Side-chain swaps in a minibinder against a Bacillales haloacid dehalogenase

A phenylalanine on a helix of the target, a haloacid dehalogenase from Bacillales, sits at the centre of the binding site. A histidine and an aspartate share its helix, and aliphatic and acidic residues lie nearby. The binder is a 63-residue minibinder with three helices. All complexes described here are models, and every binding outcome is predicted from them rather than measured.

Target sequence: MVKAVFFDLFETLITERENGRTIEFGTPDSVSPGPSLGISEELFEREWVARRPGRLNGYFEDYFMVLKDICHTLNIDVDDATLHSLNEKRVSTKLLLYRQIEPNILKLLEELKRRGIKIGLISNCSSEEIHGLFDSALVSFIDELVLSCQVKCSKPHKEIYMLACDKLKVEPSETIFIGDGGANELVGATNAGIKAYRATWFMNRGTKADEFQQIADPMHVLELI

Starting binder sequence: MEEYERIAELLPPIGREDLREAIRDDLEAEIADDPEITPDMTPQSISYRLLFKVIKRKRAAAA

Here is the predicted structure of the unmutated complex.
């Protein structure tokens, strides 16, 4: 018997994609923050990617701290005002992701609540990416919120799934996990004893056969309960 | 206190002003009474936890 559903956030409940294309918020469509720091876009991207584990597990408190660390590593002398401006731009851009929640997602969440199913959110994120959640149509449906940057643990590590189960007071066998499959999250959920399903309604991560049942419409999640 | 106020300003102003005021008014009591808030948590983490609790209480009361 399913007592709770866990959702990924990005590309599952909200999307950075528009008209089938990824929209790069926090940087101009054609330009990264590299030029504002006096480095190439390629060098910035390399340093940014290298810091992904620390961005997601809370080692870096926010985007400002990531930029400051990049500048320190590369001996770049830019003032804090520039770094704060870049951070504020990224925050503002990430707020846009929460303005319009797809109706079928809201209908799914409403029906889960009506059936007495608990809703947990498990997200690999940095702090600047979730500000808008608290003013969104999503927040009232969520019973427990597990954010990697705040609990200092990220998917696919078993601990974040177990923490989510503990917070909702459910056993892993009483839950399912719905996500697009980023960060190997579906395997991580499975290793924690949670049956996992791939959400493909915003993004289909590759066409290679995987062992996870694909769910192409949010409302089809109700068939799994 | 100034750190909590700075973090609160990152929240969207539309539709949330009452929540900001409520958090600010009750902040010290809420922190003292929450066993999951620890001295090593950052002001940002504390603020998001408190905001989430306040939002859930207000929406539960409205239902």
């Amino acid at each position: 018997m399913v007592k709770a559903v866990f959702f990924d956030l990005f590309e599952t409940l909200i999307t950075e994609r528009e008209n089938g294309r990824t929209i790069e918020f926090g940087t101009p469509d054609s330009v990264s923050p590299g030029p504002s720091l006096g480095i190439s876009e390629e060098l910035f991207e390399r340093e940014w990617v290298a810091r992904r584990p620390g961005r997601l597990n809370g080692y870096f408190e926010d985007y400002f701290m990531v930029l400051k660390d990049i500048c320190h590593t590369l001996n770049i002398d830019v003032d804090d005002a520039t770094l704060h401006s870049l951070n504020e731009k990224r925050v503002s851009t990430k707020l846009l992701l929460y303005r319009q929640i797809e109706p079928n997602i809201l209908k799914l969440l409403e029906e889960l609540k009506r059936r007495g199913i608990k809703i947990g959110l498990i997200s690999n994120c940095s702090s600047e990416e979730i500000h808008g959640l608290f003013d969104s149509a999503l927040v009232s449906f969520i019973d427990e919120l597990v954010l990697s940057c705040q609990v200092k643990c990220s998917k696919p590590h078993k601990e974040i799934y177990m923490l989510a189960c503990d917070k909702l007071k459910v056993e892993p066998s009483e839950t399912i996990f719905i996500g697009d499959g980023g960060a190997n999250e579906l395997v991580g959920a499975t290793n924690a004893g949670i049956k996992a399903y791939r959400a493909t309604w915003f993004m289909n991560r590759g066409t290679k056969a995987d062992e996870f049942q694909q769910i192409a419409d949010p409302m089809h999640v109700l068939e799994l309960i | 206190m100034e750190e909590y106020e700075r973090i609160a300003e990152l929240l969207p102003p539309i539709g949330r002003e009452d929540l900001r005021e409520a958090i600010r008014d009750d902040l010290e009591a809420e922190i003292a009474d929450d066993p999951e808030i620890t001295p090593d948590m950052t002001p940002q983490s504390i603020s998001y936890r408190l905001l989430f609790k306040v939002i859930k209480r207000k929406r539960a009361a409205a239902a």

In the starting design, binder helix 3 sets Tyr48, Leu51, Phe52 and Ile55 against target Phe134, while binder Arg16 and Glu36 form salt bridges with target Asp135 and Lys167, respectively. Every swap is in the binder, and each mutant is built from and compared with the current lead, initially the starting design.

Mutant 1 combines Ile14→Glu, Gly15→Ala and Phe52→Leu, and the modelled interface deteriorates. Positions 14 and 15, in helix 2, only graze target Asp135 beforehand, whereas Phe52 lies against target Phe134, Val139, Ile142, Asp143 and Leu145. The mutant cannot be placed reliably. Leucine may underfill that patch, or glutamate may repel Asp135.

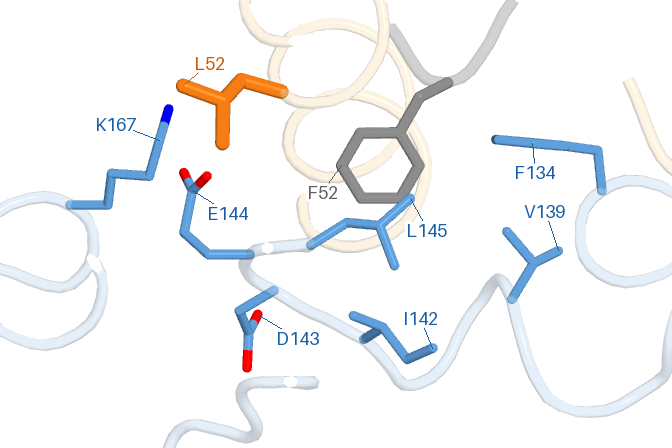
Phe52→Leu overlaid on the earlier pose, with the old side chain gray, the new one orange and target residues, including Phe134, Val139 and Leu145, blue. Here and below, any dashes link polar atoms that lie close in one sampled model; some don't hold up in repeat predictions, and the text doesn't count them.

Mutant 2, with Ile55→Met and Lys56→Tyr in helix 3, is predicted to diminish binding. In the current lead, Ile55 touches target Phe134 and Val139, and Lys56 hydrogen-bonds to the backbone of target Asp143. No dependable pose emerges, so disruption of either contact remains a possible cause.

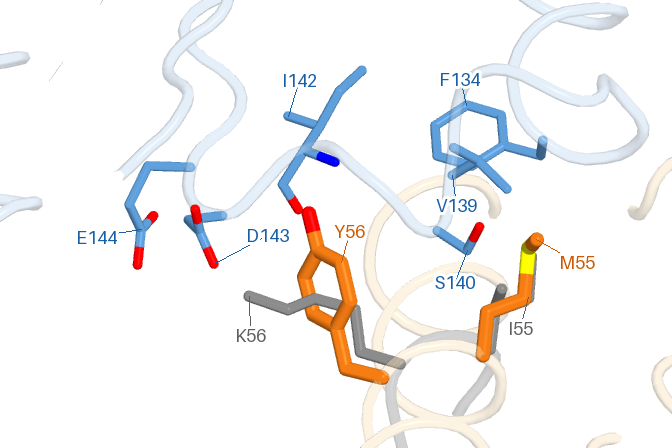
Lys56→Tyr and Ile55→Met overlaid on the earlier pose, near target Phe134, Val139 and Asp143.

Mutant 3 carries Leu10→Tyr, Thr42→Ser and Tyr48→Phe, which leave predicted binding about the same. Position 10, in helix 1, shifts from target His131 to Glu61, while loop residue 42 loses its faint contact with that glutamate. Phe48 keeps the ring packing without the hydrogen bond to His131, and binder Gln44 gains a bond to the Glu61 backbone. Gains and losses may cancel, and the swaps are not kept.

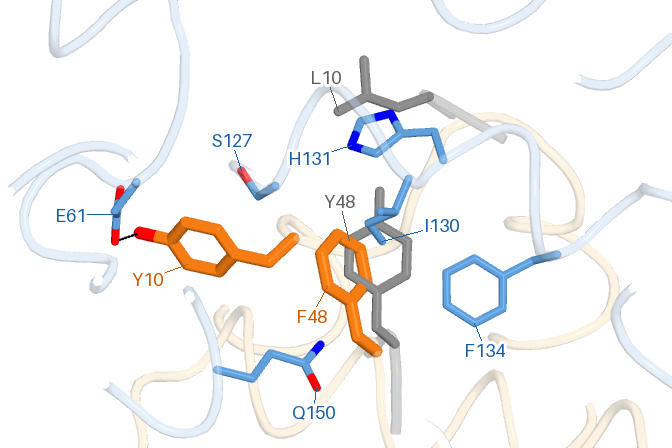
Tyr48→Phe and Leu10→Tyr with target Glu61, His131 and Phe134.

In mutant 4, Gly15→Ala improves the modelled interface. Where glycine only brushes target Asp135, alanine hydrogen-bonds to it through the backbone and rests on target Phe134. The methyl group probably adds nonpolar contact and steadies helix 2. This becomes the current lead, and it suggests that the other swaps account for the decline in mutant 1.

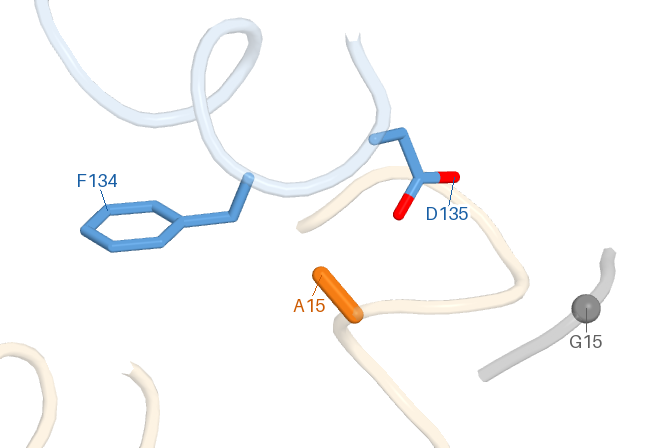
Gly15→Ala beside target Phe134 and Asp135, with the old binder overlaid on the new pose.

Mutant 5 introduces Phe52→Asp, and predicted binding falls sharply. The ring spans target Val139 and Ile142 through Leu145, but with aspartate the binder finds no convincing position. A short, charged side chain likely forfeits hydrophobic packing and repels target Asp143 and Glu144.

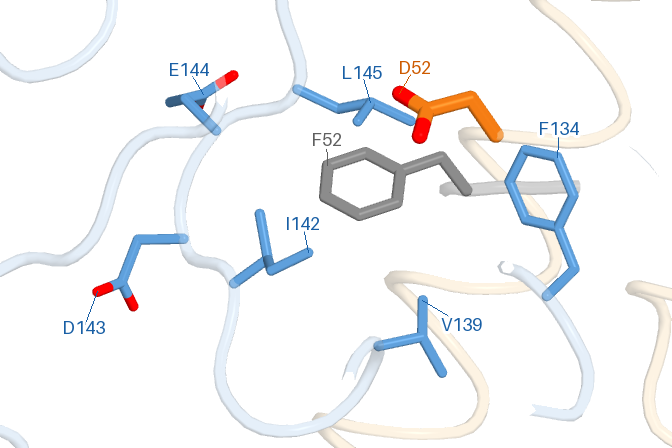
Phe52→Asp overlaid on the earlier pose, near target Ile142, Asp143, Glu144 and Leu145.

With Tyr48→Ala, in mutant 6, the modelled interface deteriorates greatly. Tyrosine covers target Ser127, Ile130, His131 and Phe134, and hydrogen-bonds to His131 and the Ser127 backbone. The mutant has no reliable pose, presumably because a methyl group cannot cover so broad a surface.

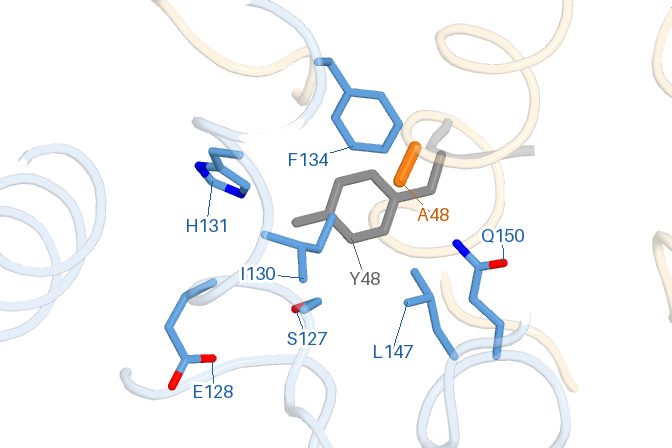
Tyr48→Ala with target Ser127, Ile130, His131 and Phe134.

Mutant 7 pairs Pro13→Trp with Ala15→Lys in helix 2 and is predicted to diminish binding. Pro13 only skims target Asp135, while Ala15 fits against Asp135 and Phe134. The new placement is uncertain. Lysine may crowd the alanine's space, or tryptophan may disturb the start of the helix.

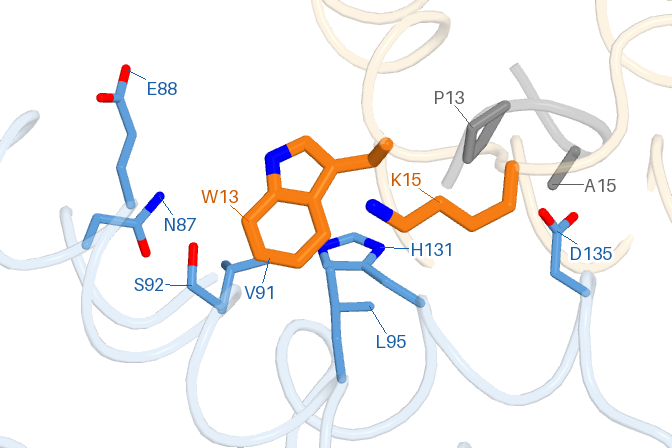
Ala15→Lys and Pro13→Trp overlaid on the earlier pose, with target Val91, Leu95, His131 and Asp135.

Mutant 8 brings Glu3→Lys, Ile7→Asp and Tyr48→Leu, with a large loss of predicted binding. In helix 1, Glu3 sits near the like-charged target Glu61, and Ile7 has no lasting target contact. Although lysine could relieve that repulsion, no trustworthy pose results. Leucine may replace the ring at 48 poorly, or aspartate may destabilize helix 1.

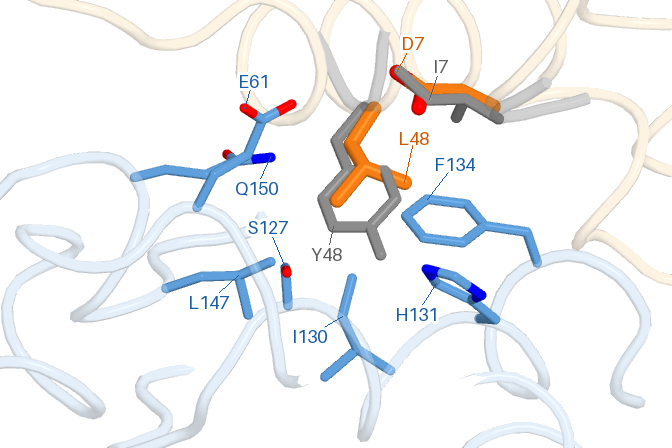
Tyr48→Leu and Ile7→Asp with target Glu61, Ile130, His131 and Phe134.

In mutant 9, Leu10→Glu, Met41→Thr and Thr42→Asn cause a steep deterioration of the modelled interface. Beforehand, Leu10 leans on target Glu88 and Thr42 on target Glu61, while loop residue Met41 makes no consistent contact. The mutant's pose is unresolved. A new carboxylate beside Glu88 is a plausible cause, though the loop swaps may contribute.

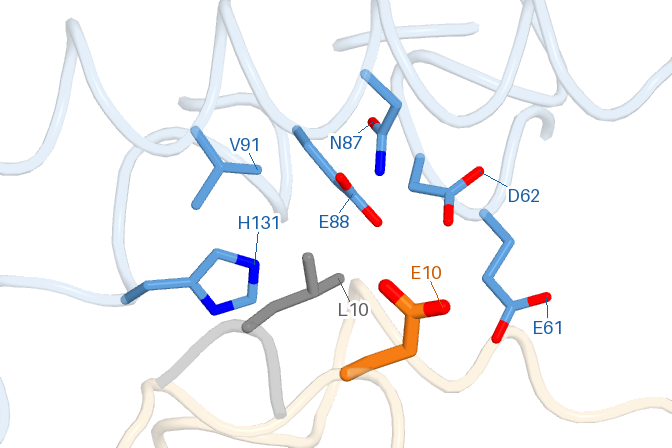
Leu10→Glu overlaid on the earlier pose, near target Glu88, Val91 and His131.

Mutant 10 alters helix 3 with Arg49→Leu, Phe52→Ile and Arg59→Met, and predicted binding diminishes greatly. The swaps remove a like charge near target Lys167, but also the ring at 52 and the arginine that hydrogen-bonds to the backbone of target Ser140. No clear pose forms. The causes cannot be separated, although losing the ring again accompanies a decline.

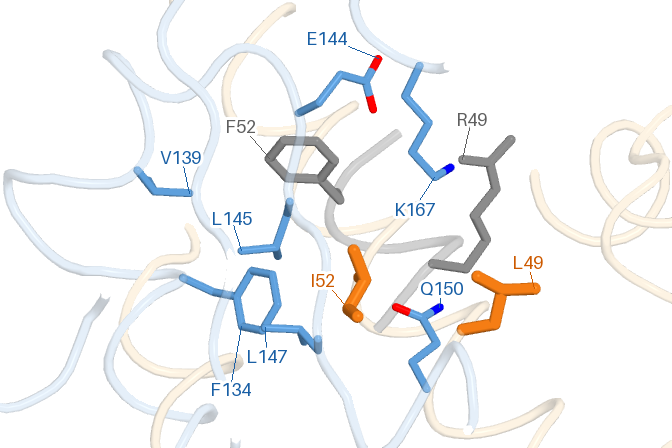
Phe52→Ile and Arg49→Leu overlaid on the earlier pose, near target Phe134, Leu145 and Lys167.

Mutant 11 combines Thr42→Ser, Ser45→Ala and Tyr48→Phe and is predicted to boost binding greatly, becoming the current lead. Residue 42 still touches target Glu61, and residue 45, in helix 3, keeps its backbone hydrogen bond to target Gln150. Phe48 gives up the tyrosine's hydrogen bonds, retains its packing and also reaches Gln150. These modest changes do not explain so large a gain, though alanine may stabilize the helix. The swaps at 42 and 48 also appear in mutant 3 without net benefit, so no single swap earns the credit.

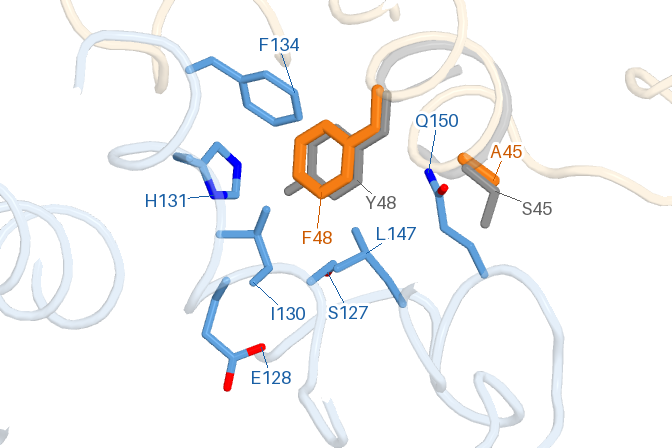
Tyr48→Phe and Ser45→Ala with target Ser127, His131, Phe134 and Gln150.

Mutant 12 adds Leu11→Phe and Ala22→Leu, and the modelled interface improves. Loop residue 11, formerly touching only target His131, now reaches Phe134 too, plausibly extending an aromatic cluster. Binder Pro12 gains contact with target Gly132, and binder Glu3 no longer sits close to target Glu61. Residue 22, in helix 2, stays off the interface but could act through the fold. Both swaps pass into the current lead.

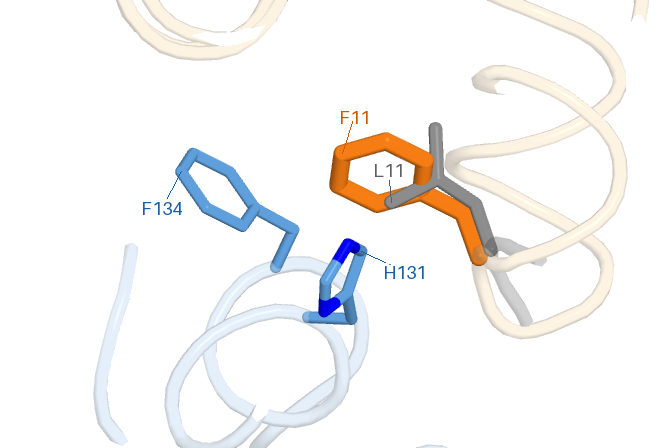
Leu11→Phe with target His131 and Phe134.

Mutant 13, with Leu10→Asn, Gln44→His and Ile55→Met, is predicted to diminish binding. Residue 10 loses contact with target Glu88. In helix 3, Gln44 hydrogen-bonds to target Ser127, His131 and the Glu61 backbone, whereas histidine rests on target Glu61 and Asp62 and bonds only to the latter. Met55 keeps the isoleucine's partners. The lost polar network, including the bond from binder Ser42 to Glu61, may be responsible.

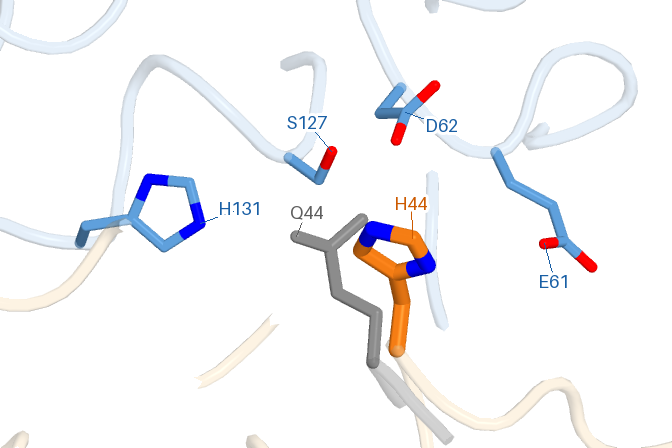
Gln44→His with target Glu61, Asp62, Ser127 and His131.

In mutant 14, Ile14→Ala and Ala45→Met leave the modelled interface about as good as before. Residue 14 keeps its backbone bond to target Asp135 but loses its packing, while Met45 extends onto target Ser127, Cys149 and Gln150. Binder Asp40 gains a salt bridge to target Lys152, but binder Ser42 and Gln44 each give up hydrogen bonding. The changes appear to balance, and the current lead stands.

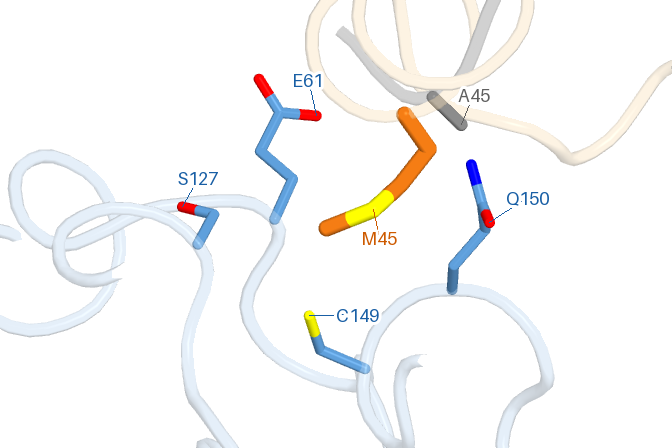
Ala45→Met with target Glu61, Ser127, Cys149 and Gln150.

Mutant 15 carries Ala45→Tyr and Arg59→Phe, and the modelled interface deteriorates severely. Tyr45 reaches the same target residues as methionine does. Phe59 still touches target Ser140 but loses the arginine's salt bridge to Asp143 and its bonds to the Ser140 and Ile142 backbones. Binder Ile14 and Ala15 also lose their bonds to target Asp135. The missing arginine may be the cause, or the rigid tyrosine may displace the binder.

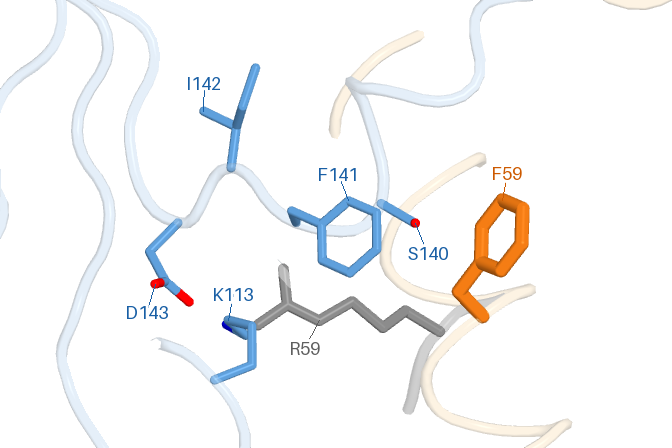
Arg59→Phe with target Lys113, Ser140, Ile142 and Asp143.

Mutant 16, Phe52→Trp, leaves predicted binding essentially unchanged. Tryptophan retains target Ile142, Glu144 and Leu145 but loses Phe134, Val139 and Asp143, and the salt bridge from binder Glu36 to target Lys167 disappears. The contacts do not explain this tolerance, though an aromatic face may be what counts. The current lead keeps phenylalanine.

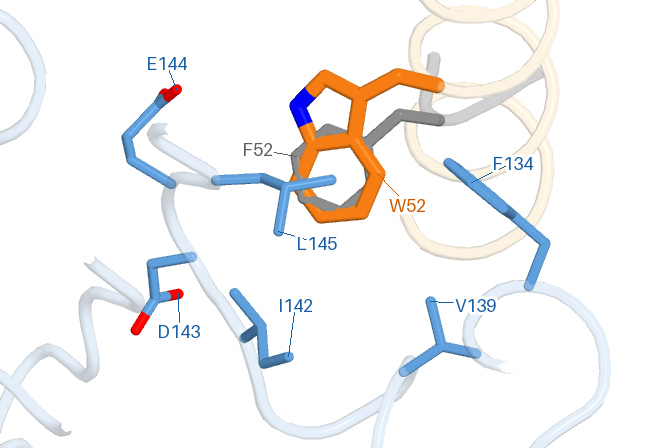
Phe52→Trp with target Phe134, Val139, Ile142 and Leu145.

In mutant 17, Pro12→Lys is predicted to diminish binding greatly. The loop proline nestles against target His131, Gly132 and Asp135, while lysine holds no stable contact. Helix 1 also loses its contacts with target His84, Glu88 and Val91, suggesting that proline's rigidity positions both loop and helix. The swap is dropped.

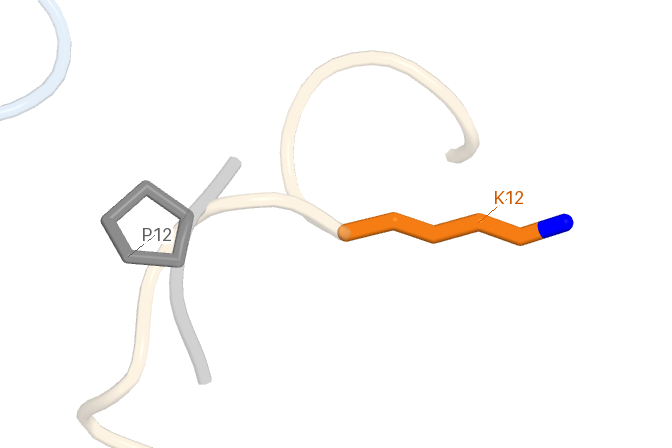
Pro12→Lys, with the old binder overlaid on the new pose and no target residue near enough to draw.

The best design overall is mutant 12, which carries Leu11→Phe, Gly15→Ala, Ala22→Leu, Thr42→Ser, Ser45→Ala and Tyr48→Phe. Its interface is modelled with confidence, and its predicted binding far exceeds that of the starting design.

Final binder sequence: MEEYERIAELFPPIAREDLRELIRDDLEAEIADDPEITPDMSPQAISFRLLFKVIKRKRAAAA

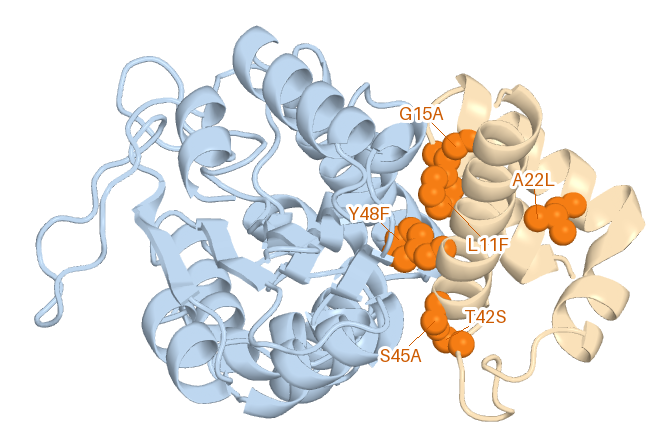
The final complex, with the target pale blue, the binder pale orange and side chains that differ from the start as orange spheres.

The predictions favor a binder that surrounds target Phe134 with nonpolar side chains. Aromatic rings at binder positions 48 and 52 form the core, with phenylalanine at both in the best design and tryptophan tolerated at 52. Leu51, Ile55, Phe11 and a small Ala15 complete the cluster, and Pro12 appears to hold the adjoining loop. Around the rim, the favored design places polar Ser42 and Gln44 near target Glu61, and basic Lys56 and Arg59 against target Glu144 and Asp143.

The predictions most clearly disfavor alanine at binder position 48, aspartate at 52 and lysine at 12. Less certainly, because the evidence comes from combined swaps, they also disfavor aliphatic replacements for either ring, acidic or polar residues at 10, a long side chain at 15, and the loss of Gln44, Lys56 or Arg59.